# Side-chain swaps in a nanobody against a PqqD family protein

The nanobody covered a patch where strands meet helices on its target, a PqqD family protein from a Gammaproteobacteria bacterium. A strand edge offered backbone hydrogen bonds, and the helices beside it presented alanines, leucines and several polar side chains. All structures and binding outcomes here were computed, not measured.

Target sequence: MYPKQRDGITIQAVGDEMVVLDQDNDQIHQLNATASLILSHCDGEQSELMIADELVRQFDIDQGAAISDVQNAIVQLRELALVH

Starting nanobody: EVQLVESGGGLVQPGGSLRLSCAASGRTISRFDMGWFRQAPGQEREFVALISPSGDSTDYSDSAKGRFTISRDNAKNTVYLQMNSLKPEDTGVYFCAAKIPILTGFEYWGQGTQVTVSS

The two are predicted to dock like this:
Amino acid sequence: MYPKQRDGITIQAVGDEMVVLDQDNDQIHQLNATASLILSHCDGEQSELMIADELVRQFDIDQGAAISDVQNAIVQLRELALVH
Amino acid sequence: EVQLVESGGGLVQPGGSLRLSCAASGRTISRFDMGWFRQAPGQEREFVALISPSGDSTDYSDSAKGRFTISRDNAKNTVYLQMNSLKPEDTGVYFCAAKIPILTGFEYWGQGTQVTVSS
């Protein structure tokens, strides 16, 4: 239910972005700053709403926009098999 | 997989106009950032224009601003580049590209269409 990073990935921070090594699929992904923050909170214990509250604080954006951004990013992260 | 096919290139005189099209197949591009790039012989591929999935946000290189307009029609799965006031410096192969918005790099590329601006 709550998004969680897949065990087979290695994350390396580069500034406010993340480089994700997916060893199982031999893929390397570089995420933008927003998706990187979202992925960093995908620990299986935070809801999308809780993650959206972090976006509101860090980027000073409207809560509705933050919820939408988190939902869209989680869909894309799951499509890339980076989160459950 | 997304397949991208550019068309609309050709030979045009300086000051002329061209409209490039990029037809996508395999998957809808409605959730992709879409961009145009160009490459002259012996040069690095350079950014020209970018458009967000909804079309609400666009970005242009300094050389394209004011002359080129990127647009998209998600119902037709197609992206366009309207090029006005063309200069010899605009000569090159123009590529359409697609990017997953959360990533920083473009994942899918077309084969390109030749644009030649010459007297």

Numbering is sequential along each chain, without an antibody scheme. CDR3 formed the main starting interface: binder I100 and P101 rested on the helix bearing target Q76, I102 lay between the helices, L103 touched target L31 and L80, and T104 paired with the strand. Every swap was made in the binder, and each variant was compared with the template, the best design so far.

## Variant 1

Swapping R to G at position 31, I to Y at 102 and T to L at 104 gave a variant that greatly underperformed in silico. No reliable pose emerged. I102 had nestled against target A35, A73, Q76 and L77, where tyrosine may be too large, and leucine lacks the hydroxyl that T104 offered the backbone of target Q30.

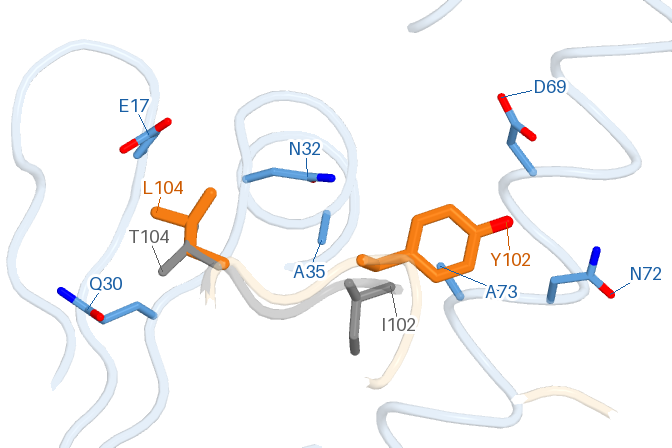
I102Y and T104L near target Q30, N32 and A73, with old side chains gray, new ones orange and target residues blue. Dashes in these pictures mark polar contacts in a single prediction; a bond that most other predictions lack is treated as absent in the text.

## Variant 2

With I to L at position 100, L to P at 103 and T to Y at 104, binding was far less likely, by the model. The complex could not be placed with confidence. Proline restricts the backbone and may have disturbed the neighboring hydrogen bonds to target Q30 and N32.

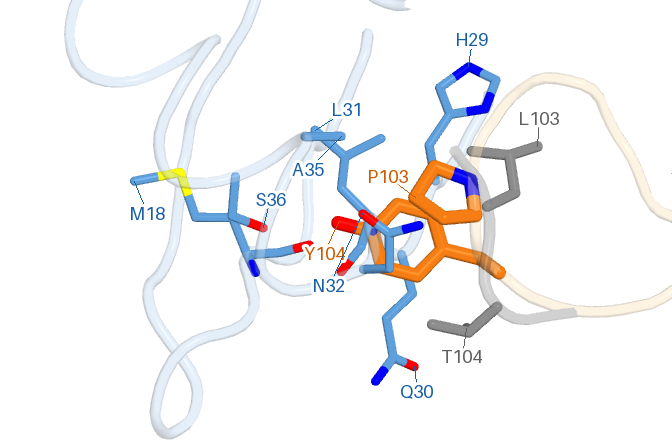
T104Y and L103P, laid onto the earlier design's pose, near target Q30, L31 and N32.

## Variant 3

A single swap, G to N at position 105, outperformed the template by a wide margin in silico. Glycine had made no steady contact, whereas asparagine hydrogen-bonded to the backbone of target I28 and Q30 and packed against Q30, probably securing more of the strand edge. Binder L103 and E107 gained contacts with target H29, while P101 lost a backbone hydrogen bond to target N32.

This variant became the template. In it, the CDR1 arginines R27 and R31 both formed salt bridges with target E79.

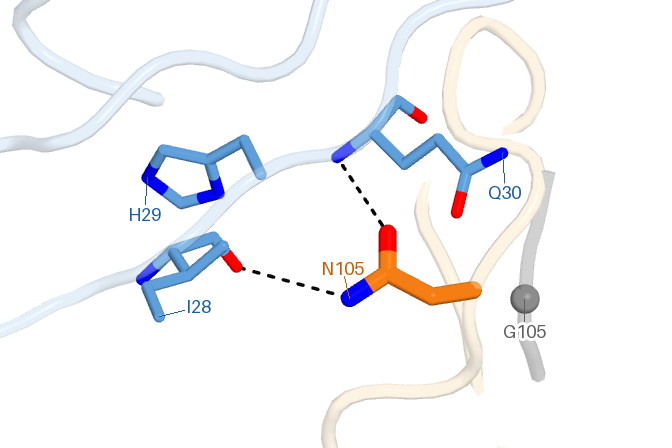
G105N beside target I28, H29 and Q30.

## Variant 4

Combining I to A at position 100, P to R at 101 and L to I at 103 made binding much less likely, by the model. The pose was uncertain. The original residues had covered target H29, Q76 and L80, and a shorter side chain at 100 or a more flexible loop may have loosened that fit.

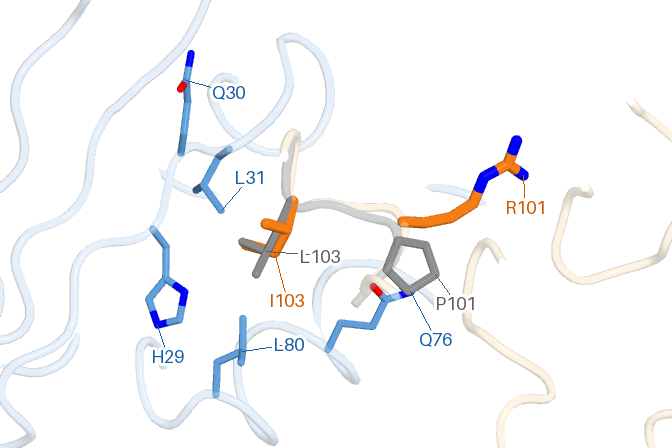
L103I and P101R near target H29, Q76 and L80.

## Variant 5

The swaps R to Y at position 31, I to Y at 102 and L to M at 103 underperformed badly in silico. No dependable complex formed. Tyrosine could not reproduce the salt bridge from binder R31 to target E79, and its bulk may have crowded position 102.

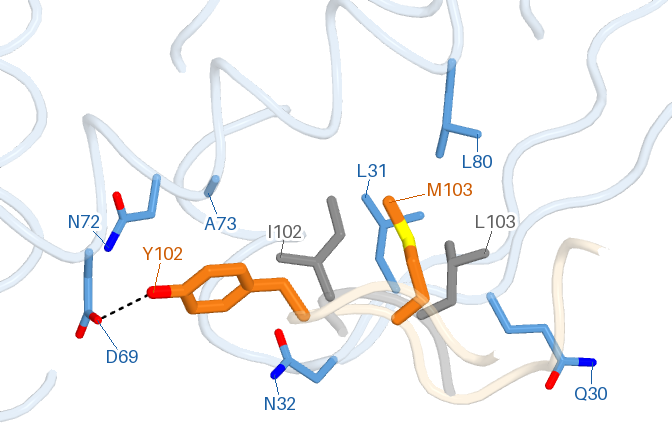
I102Y and L103M near target N32, A73 and L80.

## Variant 6

By the model, R to I at position 31, I to Y at 100 and L to S at 103 left the nanobody far less likely to bind. Y100 added packing against target E79, but position 31 lost its salt bridge. Serine only grazed target Q30, L31 and L80, where leucine had packed against H29 and L80. These losses plausibly outweighed the gain.

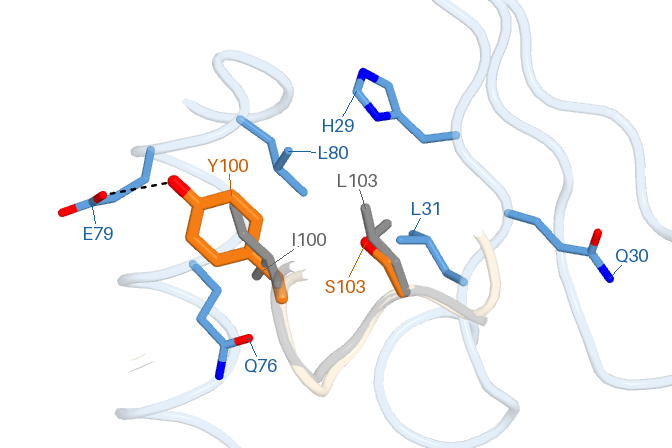
I100Y and L103S near target H29, E79 and L80.

## Variant 7

A variant carrying L to Q at position 103, T to I at 104 and E to Q at 107 strongly underperformed in silico. Q103 hydrogen-bonded to target H29, while position 107 switched from H29 to target Q27. I104 packed more broadly and kept the backbone pairing, but lost threonine's additional hydrogen bond to target Q30. Binder N105 also stopped packing there, suggesting a poorer hold on the strand.

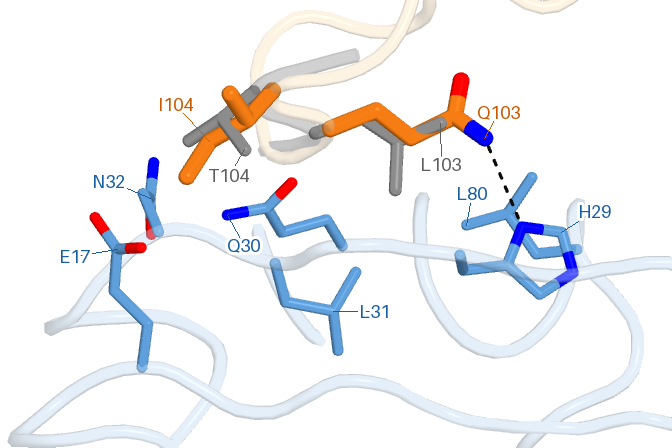
T104I and L103Q near target H29, Q30 and L80.

## Variant 8

After R to L at position 27, I to T at 100 and I to L at 102, the model rated binding far less likely. It found no convincing pose. The swaps removed a charge paired with target E79, shrank a side chain covering target L80 and reshaped the one between the helices. Any could have mattered.

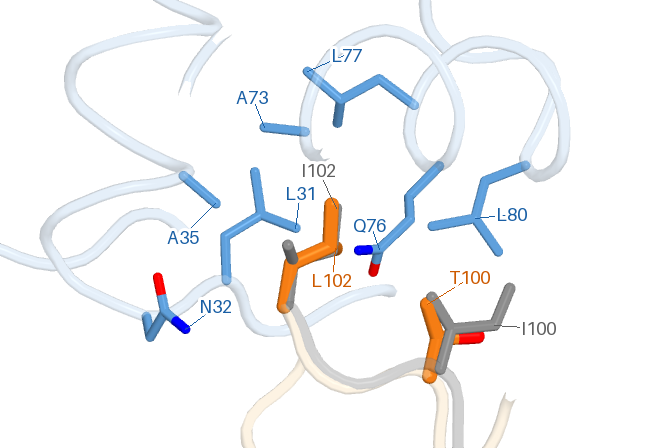
I102L and I100T near target A35, Q76 and L80.

## Variant 9

On its own, R to F at position 31 underperformed in silico. Arginine had paired with target E79, whereas the uncharged ring found no steady contact, so the lost salt bridge was the likely cause.

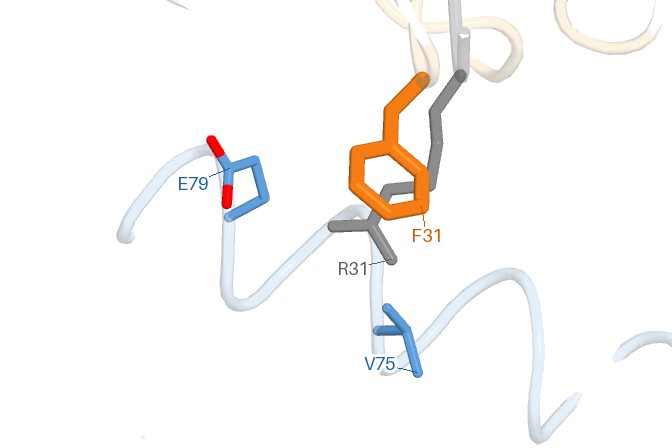
R31F near target V75 and E79.

## Variant 10

Changing only L to F at position 103 made binding much less likely, by the model. Leucine had fitted against target H29 and L80, but phenylalanine yielded no trustworthy pose. Both are hydrophobic, so size or shape probably mattered.

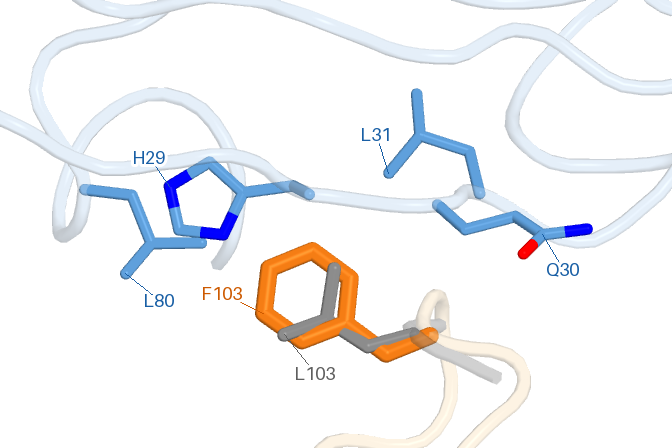
L103F near target H29, L31 and L80.

## Variant 11

The swap F to W at position 106 performed about as well as the template in silico. Neither ring touched the target steadily, and the template stayed unchanged.

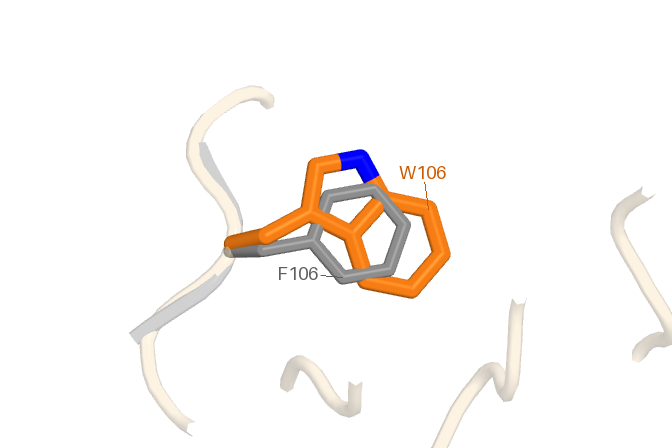
F106W, with no target residue close enough to draw.

## Variant 12

Together, R to E at position 31, I to Q at 102 and T to V at 104 underperformed heavily in silico. The binder's placement was unresolved. Glutamate may have repelled target E79, glutamine brought polarity to a largely nonpolar spot, and valine lacked threonine's hydroxyl.

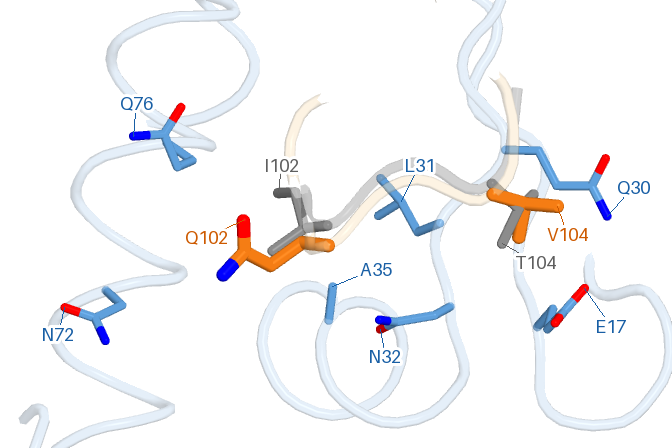
I102Q and T104V near target Q30, A35 and Q76.

## Variant 13

With R to Q at position 31, P to F at 101 and T to I at 104, the nanobody was far less likely to bind, by the model. F101 spread onto target T34, D69, N72 and A73 and made backbone hydrogen bonds to N32 and Q76. However, both CDR1 salt bridges disappeared, position 104 lost its side-chain hydrogen bond, and binder I100 and L103 lost some packing. The new contacts apparently did not compensate.

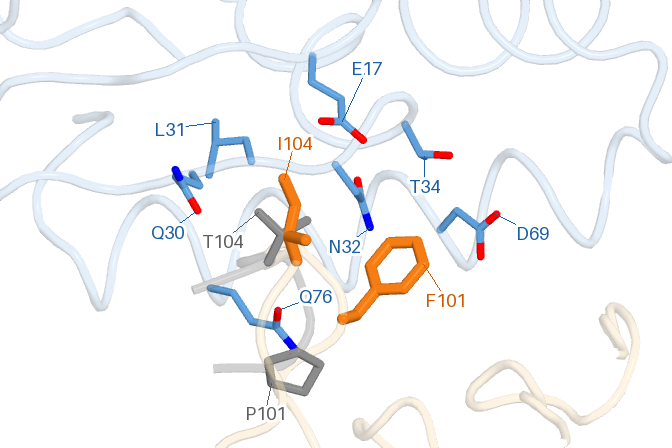
T104I and P101F near target Q30, T34 and D69.

## Variant 14

In silico, R to L at position 31 underperformed the template. Like phenylalanine, leucine gave up the salt bridge to target E79 without finding another steady contact.

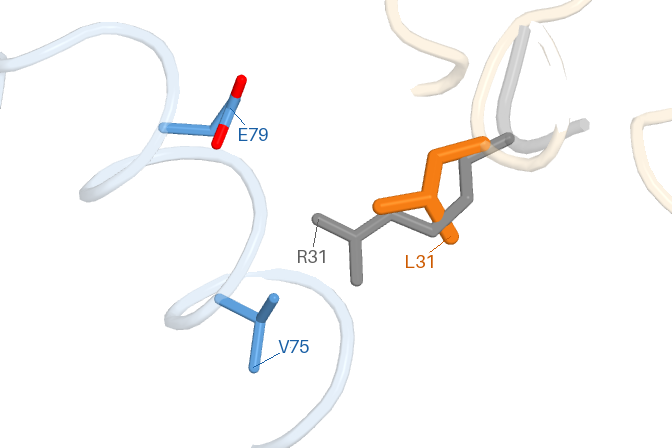
R31L near target V75 and E79.

## Variant 15

Swapping I to L at position 102, T to I at 104 and N to P at 105 left binding much less likely, by the model. No credible pose remained. The new side chains at 104 and 105 could not hydrogen-bond to the backbone of target I28 and Q30, which may have released the strand edge.

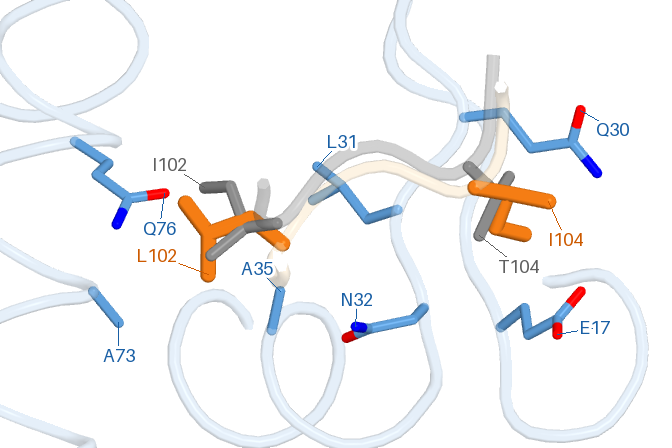
I102L and T104I near target Q30, N32 and A35.

## Variant 16

The lone swap R to I at position 27 greatly underperformed in silico. The salt bridge to target E79 vanished and isoleucine made no steady contact, suggesting that this template depended on the pairing.

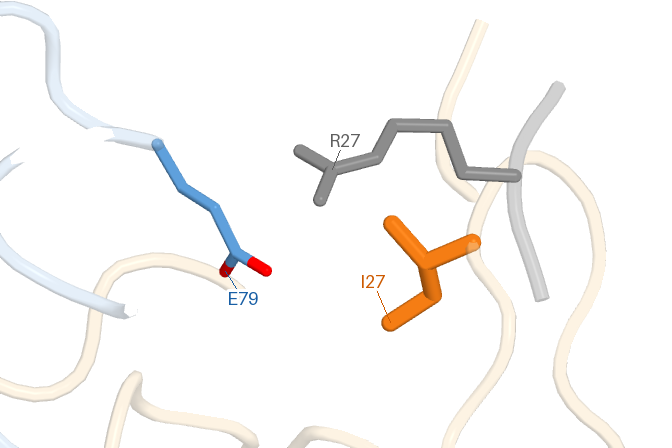
R27I near target E79.

## Variant 17

The combination of R to H at position 27, I to Y at 100 and P to E at 101 outperformed the template in silico. H27 lost the salt bridge too, but Y100 packed against and hydrogen-bonded to target E79 while still covering Q76 and L80. Where proline had only packed on target Q76, E101 made a backbone hydrogen bond to it and also bonded to target N72. Binder L103 lost its packing on target H29.

The new polar contacts may have replaced the salt bridge, although no swap could be credited alone, and Y100 had also appeared in variant 6. All three were carried into the template.

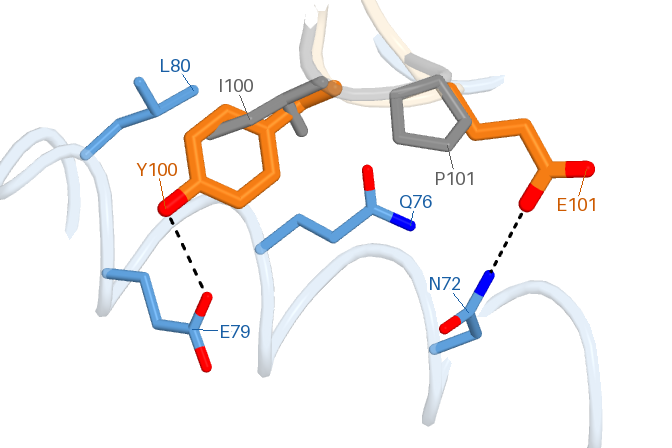
I100Y and P101E near target N72, Q76, E79 and L80.

## Variant 18

After T to I at position 28, binding was about as likely as before, by the model. Neither residue at this CDR1 position contacted the target steadily, and the swap was not kept.

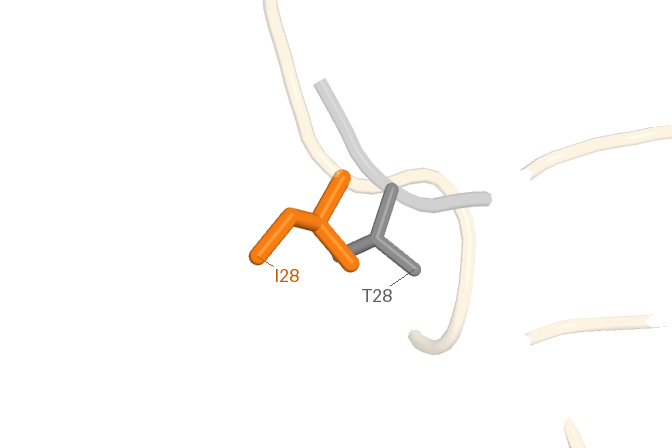
T28I, with no target residue close enough to draw.

## What the target wants from a binder

Variant 17 was the best overall, carrying H27, Y100, E101 and N105. It far outperformed the starting nanobody in silico and had a confidently predicted interface.

Final nanobody: EVQLVESGGGLVQPGGSLRLSCAASGHTISRFDMGWFRQAPGQEREFVALISPSGDSTDYSDSAKGRFTISRDNAKNTVYLQMNSLKPEDTGVYFCAAKYEILTNFEYWGQGTQVTVSS

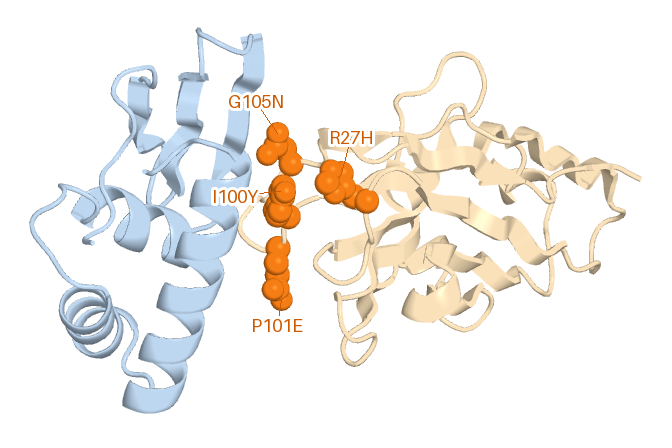
The final complex, with the target pale blue, the binder pale orange and side chains that differ from the start as orange spheres.

The predictions favored a CDR3 that gripped both strand and helices. Along the strand, they favored small hydrogen-bonding side chains, T104 and N105, against the backbone of target I28 and Q30, with binder E107 reaching target H29. On the helices, they favored aliphatic I102 between target A35, A73 and L77, and L103 against target L80. Polar partners suited target N72 and E79, supplied finally by binder E101 and Y100, while binder R31 ended up packing on target V75.

The predictions disfavored phenylalanine at 103 and hydrophobic replacements for the CDR1 arginines that paired with target E79. Every variant altering 102 or 104 also underperformed, though always alongside other swaps. Added packing did not appear to make up for lost hydrogen bonds and salt bridges.